Single swaps in a nanobody against Lysobacter PqqD

The target is PqqD, the pyrroloquinoline quinone biosynthesis peptide chaperone from Lysobacter: MATLTPSSVLRLASGVRLCRDVVRGQWVLLAPERVIELDDIAYEVLARLDGQGDINSLVALLSRDFQADPSQISDDVMELLDVLHGKQLLCK

Starting nanobody (VHH), numbered sequentially along the chain: EVQLQASGGGLVQAGGSLRLSCAASRSFFRLSTRGWYRQAPGKQRELVASIYGDRRTNYPDSVKGRFAISRDNAENTVYLQMNSLKPEDTAVYYCNTKDFFATDFWGQGTQVTVSS

Predicted structure:
Amino acid sequence: MATLTPSSVLRLASGVRLCRDVVRGQWVLLAPERVIELDDIAYEVLARLDGQGDINSLVALLSRDFQADPSQISDDVMELLDVLHGKQLLCK
Amino acid sequence: EVQLQASGGGLVQAGGSLRLSCAASRSFFRLSTRGWYRQAPGKQRELVASIYGDRRTNYPDSVKGRFAISRDNAENTVYLQMNSLKPEDTAVYYCNTKDFFATDFWGQGTQVTVSS
Repeated sequence: MATLTPSSVLRLASGVRLCRDVVRGQWVLLAPERVIELDDIAYEVLARLDGQGDINSLVALLSRDFQADPSQISDDVMELLDVLHGKQLLCK
Repeated sequence: EVQLQASGGGLVQAGGSLRLSCAASRSFFRLSTRGWYRQAPGKQRELVASIYGDRRTNYPDSVKGRFAISRDNAENTVYLQMNSLKPEDTAVYYCNTKDFFATDFWGQGTQVTVSS
């Protein structure tokens, strides 16, 4: 399994979508055989995956949008993406 | 693993104020949803305040206007300012954080006792 780097470019895997569960009032990641609940910040990270920018640019976008130091959030972002990539919910 | 350390509890007279703090020794995400809950003897644990990464807040009616949650992301710490305290606010107060998948992690509680 390939390790992600800050220069990796990612998108949601085929058949995986971000959705608002309007009945429960929460964000979820829908996959063919599972539903994964997301904290609001996890949604905001995944919503910015466009298959064009790398992880460094994703961190920069989040840093600007949430007024946060990129050096303080980059490991957290990488951890989320590593977990989802290892579950085959993201692809390069 | 996350270690959450709540502090600032104590004994205070009705009408008084306390400020609770909760430092995390490490974080799953500095922008995760954080919260304060309380539990009085014989009662269920209840939400007191929550704060999102974009700093939006949520309060139940029982404390709205009296309590204020805030966050310091550089110090990985959340605060609860409690004003106009009432005897019914007496409880053990717990801080929590959510991980990316909305799973709750809890710290040790701090006792708040409000005397009449």

The structures and all effects on binding are a computer model's predictions, plausible but not measured.

1. The swap R30->N in CDR1 has lower predicted affinity than the starting design, which remains the template (the best design so far). Binder R30 lies against target Q72 and hydrogen-bonds to its backbone, while its own backbone bonds to target D76. The shorter asparagine only grazes target Q72 and I73, suggesting that arginine's reach matters here. Elsewhere, binder L31 leaves target A68, binder Y52 leaves target D40, and binder T33 loses its backbone hydrogen bond to target D39.

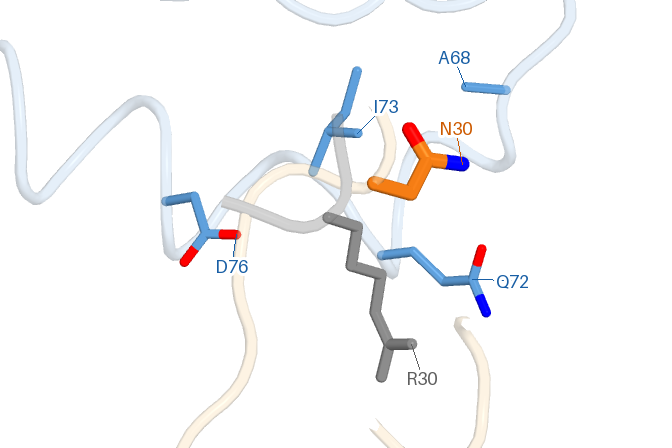
R30->N, with the old side chain in gray, the new one in orange, and target A68, Q72, I73 and D76 in blue. Throughout, dashed lines are the polar contacts of just the one model drawn; only those that persist from model to model count as bonds in the text.

2. D54->R in CDR2 is expected to reduce affinity. The aspartate rests against target F66, whereas the arginine hydrogen-bonds to the backbone of target Q67. Binder Y52 also gains a hydrogen bond to target E44, but the salt bridge between binder R56 and target D40 disappears. The new bonds apparently do not make up for the lost contacts.

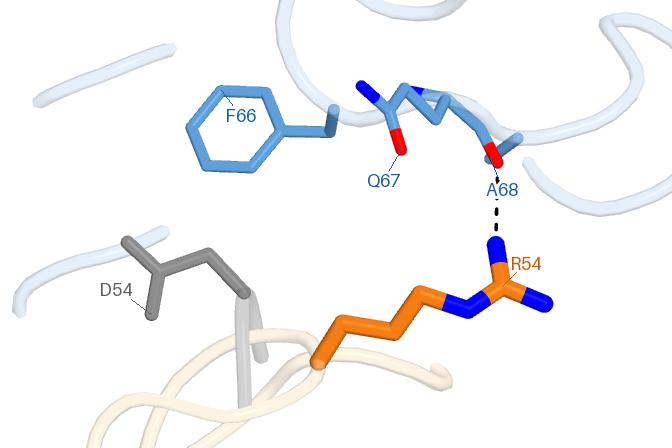
D54->R near target F66, Q67 and A68, with the old binder laid onto the new pose.

3. The CDR1 mutant F29->Y is inferior by the score. The phenylalanine sits among the target's helical residues I41, V45, I73, D76 and V77, a mostly hydrophobic group. Tyrosine keeps I41 and D76 and forms hydrogen bonds to target D39 and, through its backbone, D76, but it gives up V45, I73 and V77. Binder T33 loses both hydrogen bonds to target D39, and the R56 salt bridge to target D40 breaks. The added hydroxyl probably suits this nonpolar site poorly.

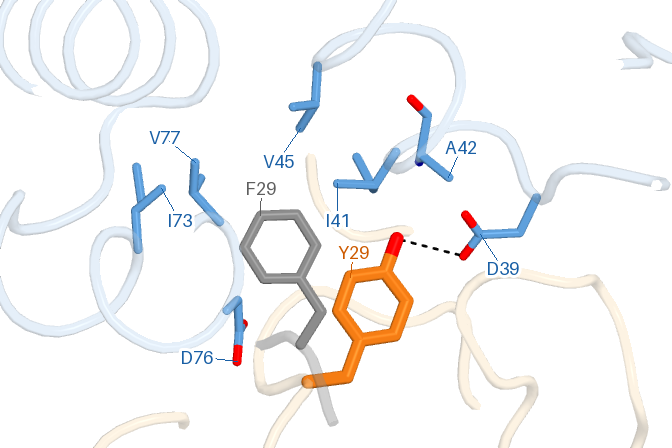
F29->Y with target D39, I41, A42, V45, I73, D76 and V77.

4. With F101->I in CDR3, predicted affinity is much lower. The phenylalanine covers a hydrophobic patch formed by target I36, L38, L80, V83 and L84, spanning a strand, a loop and a helix. The mutant cannot be placed reliably on the target, so its contacts are unknown. Isoleucine is also nonpolar, which suggests that the patch needs the size or flat shape of a ring.

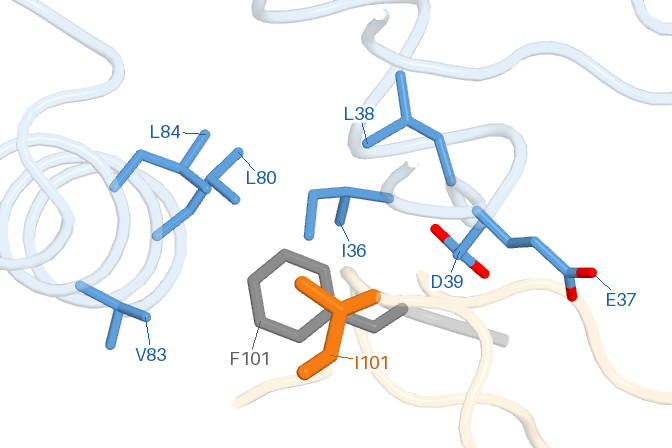
F101->I with target I36, E37, L38, D39, L80, V83 and L84.

5. F100->A in CDR3 is expected to enhance affinity, and this mutant becomes the template. Alanine keeps the backbone-to-backbone hydrogen bond with target D39 but gives up the ring's contacts with target A42, D76 and L80. Binder A102 now settles against target E37. One reading is that the ring is too bulky for this spot, and that removing it lets CDR3 seat better.

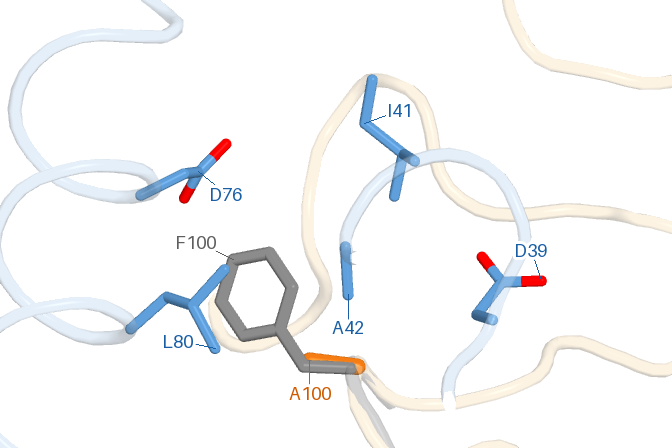
F100->A with target D39, I41, A42, D76 and L80.

6. K98->N in CDR3 is far inferior to the new template by the score. The lysine lies against target D39, where its positive charge complements the carboxylate; the short, neutral asparagine hardly reaches it. Binder T33 also loses both hydrogen bonds to D39, and binder L31 separates from target A68. The lysine may therefore help organize the binder around this acidic loop residue.

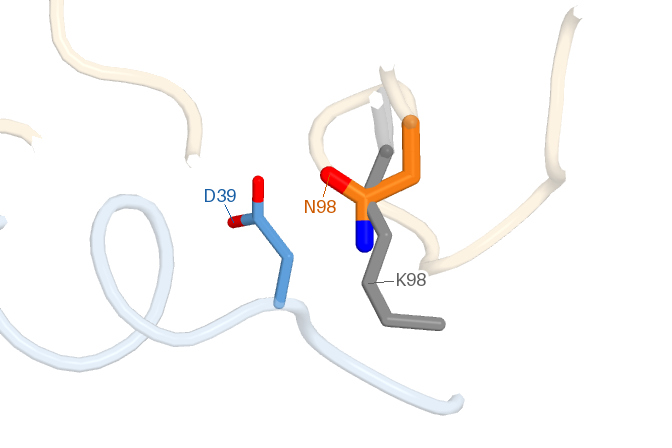
K98->N beside target D39.

7. Predicted affinity is lower for S32->N in CDR1. Both serine and asparagine make only marginal contact with target D39 and I41, but in the mutant binder F101 no longer rests on target L38. The larger side chain might disturb the neighbouring loops, although the local contacts offer no clear explanation.

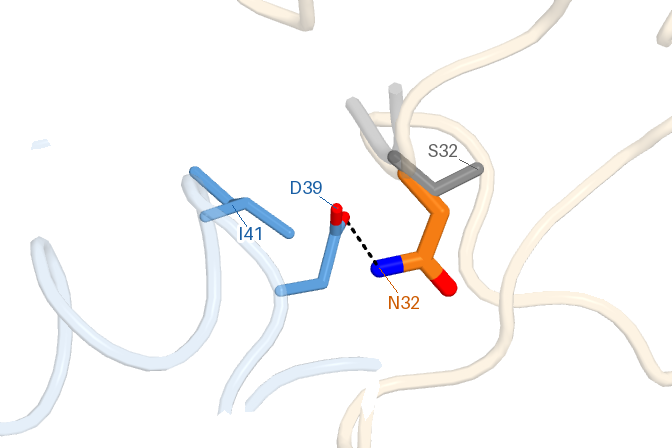
S32->N near target D39 and I41.

8. The CDR2 swap R55->Y is expected to reduce affinity. The arginine just brushes target F66 and Q67, and the tyrosine makes no consistent contact with the target. So small a change in contacts says little about the cause, though the loss of a positive charge near an acidic target surface may contribute.

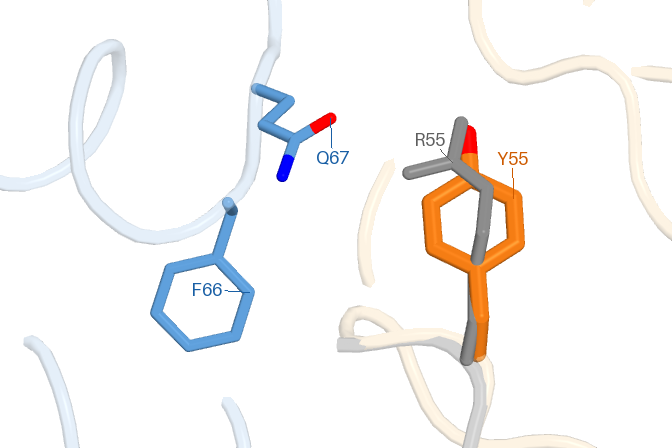
R55->Y near target F66 and Q67.

9. F28->L in CDR1 gives a mutant that is inferior by the score. Either side chain is at the fringe of the interface, scarcely meeting target D76. The one contact lost is elsewhere, between binder A102 and target E37, so any role for the ring is probably indirect, perhaps in supporting the loop's shape.

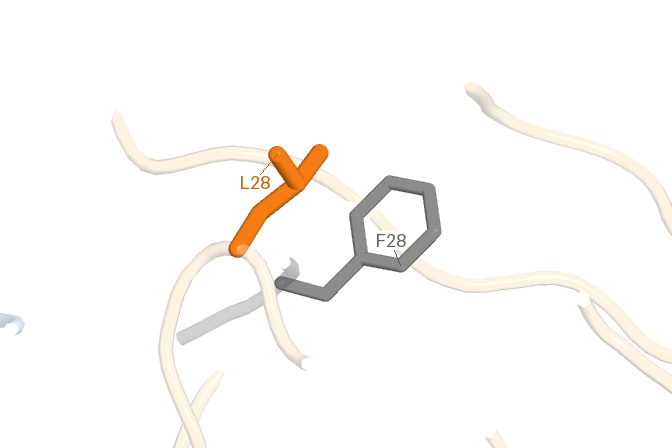
F28->L, with no target residue close enough to be drawn.

10. When F29->Y is made on the template carrying A100, predicted affinity is much lower. Here the phenylalanine contacts target I41, V45, D76, V77 and L80, and the tyrosine retains only L80. Binder A102 also comes away from target E37. In both backgrounds tyrosine loses contact with target V45 and V77, supporting the inference that this site accommodates a hydroxyl badly.

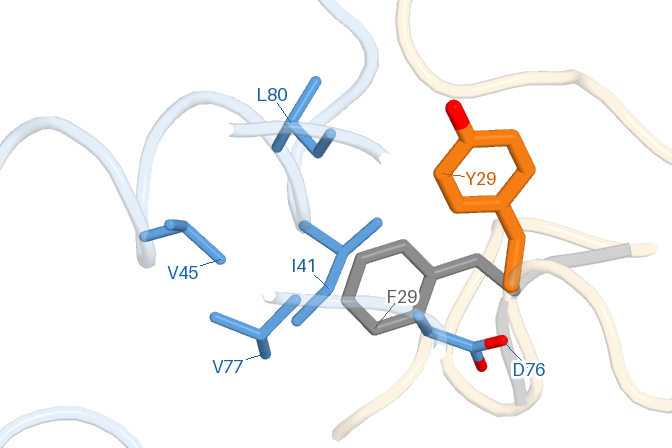
F29->Y with target I41, V45, D76, V77 and L80.

11. F101->T is expected to reduce affinity sharply. A small, partly polar side chain replaces the ring that covers target I36, L38, L80, V83 and L84, and no dependable binding pose emerges. Threonine and isoleucine are both β-branched and smaller than phenylalanine. Their shared outcome suggests that the ring at 101 anchors the complex.

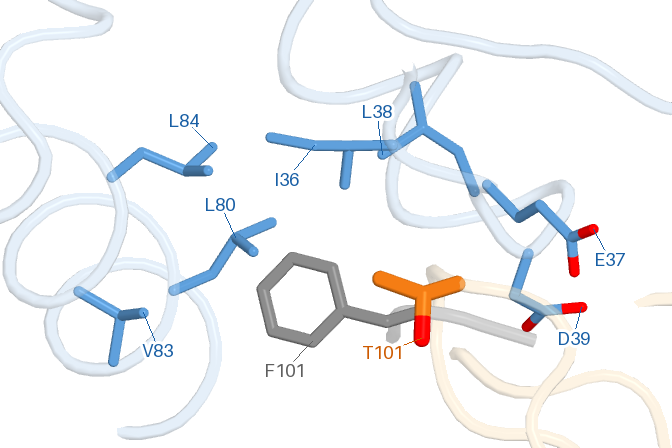
F101->T with target I36, E37, L38, D39, L80, V83 and L84, the variant laid onto the earlier design's pose.

12. By the score, D54->I is far inferior to the template. Although isoleucine might seem a natural partner for target F66, it makes less contact with that ring than the aspartate does. CDR1 loosens as well: binder F29 leaves target V77, L31 leaves target A68, and T33 loses its backbone bond to target D39. As arginine is also unfavorable here, the short aspartate may be holding the CDR2 turn in a shape that fits the target.

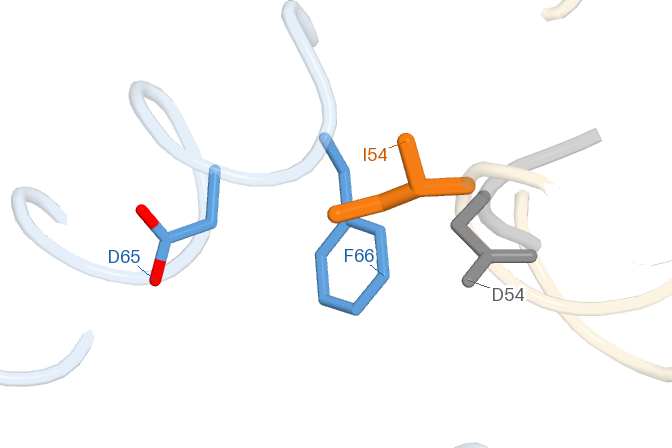
D54->I near target D65 and F66.

13. The mutant T33->K in CDR1 has lower predicted affinity. Threonine makes two hydrogen bonds to target D39, one through its backbone. Lysine keeps neither and only skims D39, and the salt bridge from binder R56 to target D40 is lost too. A complementary charge is apparently not enough where a short side chain fits closely.

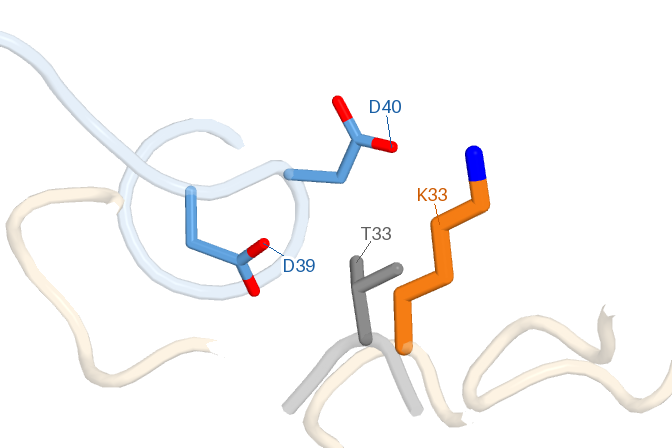
T33->K beside target D39 and D40.

14. R55->G is expected to reduce affinity. The arginine's slight contact with target F66 and Q67 goes, and glycine has no stable contact in its place. Since both a large aromatic residue and the smallest residue do worse, size alone is an unlikely cause. The charge may matter, but the contacts do not settle the question.

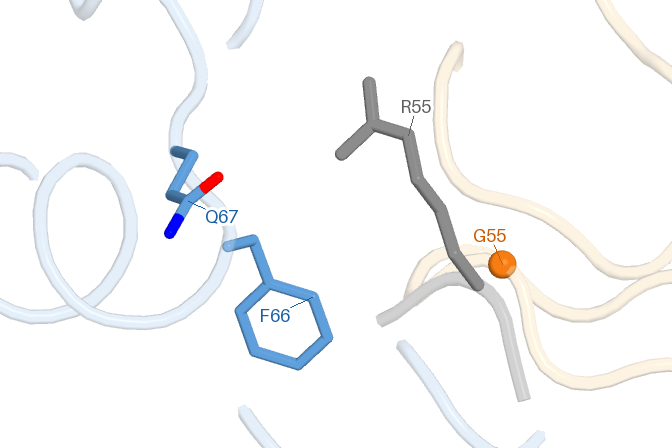
R55->G near target F66 and Q67.

15. A100->N in CDR3 is superior by the score, and the mutant is carried forward as the template. Asparagine keeps the backbone-to-backbone bond with target D39, adds a second hydrogen bond to it, and regains the contacts with target A42 and L80 that phenylalanine makes in the starting design. Binder T33 trades its two bonds to D39 for one to target D40, while binder Y52 leaves D40. A medium-sized amide plausibly fills the space without the ring's bulk and also gives the carboxylate a partner.

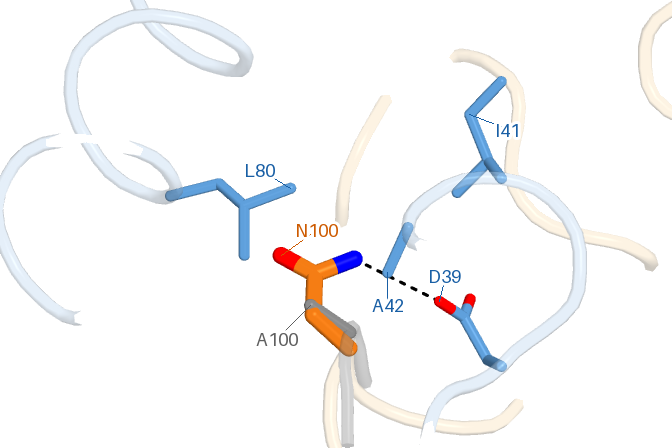
A100->N with target D39, I41, A42 and L80.

16. On the template carrying N100, D54->R has much lower predicted affinity. The aspartate still rests on target F66, but the arginine mutant has no trustworthy pose, so its contacts cannot be compared. The penalty is larger than on the starting design, and it again points to a position that tolerates a bigger side chain, or the loss of the carboxylate, poorly.

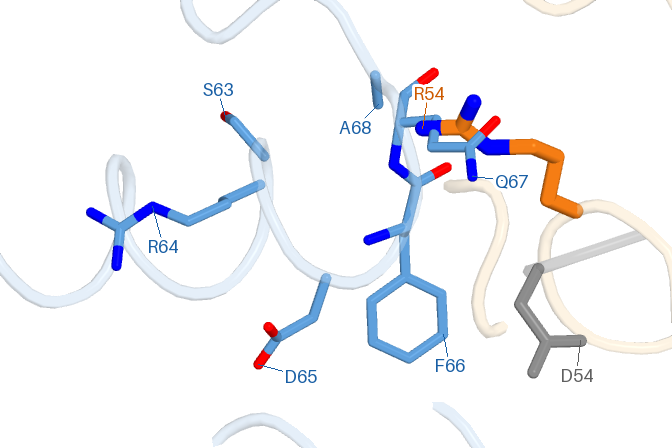
D54->R near target S63, R64, D65, F66, Q67 and A68, the variant laid onto the earlier design's pose.

The best design overall is mutant 15, which differs from the start only by F100->N, reached by way of alanine. Its predicted affinity is much higher than the starting design's, and its interface is modelled with confidence.

Final sequence: EVQLQASGGGLVQAGGSLRLSCAASRSFFRLSTRGWYRQAPGKQRELVASIYGDRRTNYPDSVKGRFAISRDNAENTVYLQMNSLKPEDTAVYYCNTKDNFATDFWGQGTQVTVSS

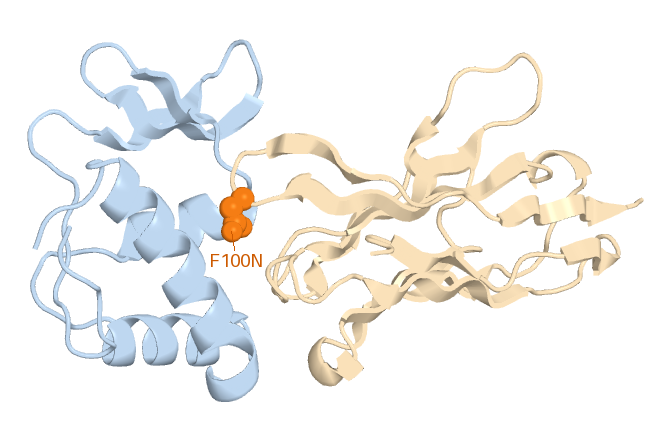
The final complex, with the target in pale blue, the binder in pale orange and the changed side chain, N100, as orange spheres.

Against PqqD, the predictions favor two phenylalanines on hydrophobic surfaces: binder F29 on target I41, V45 and V77, and binder F101 on target I36, V83 and L84. Around the target's acidic loop residue D39, they favor a compact hydrogen-bonding residue at binder position 100, with asparagine ahead of alanine and alanine ahead of phenylalanine. They also favor the long, positive K98 against D39 and the short, polar T33, which bonds to target D39 or D40. Binder R30 reaches target Q72, and binder D54 rests on target F66. Binder L31, on target I41, F66, A68 and I73, and binder A102, on target E37, complete the interface but are not varied here.

The predictions argue against a hydroxyl on the ring at binder position 29, smaller β-branched residues at 101, asparagine at 30 or 98, lysine at 33, and arginine or isoleucine at 54. They also favor keeping binder F28, S32 and R55, despite how little these touch the target. Contact alone is a poor guide here: a swap that adds hydrogen bonds can lower predicted affinity, and one that removes a large side chain can raise it.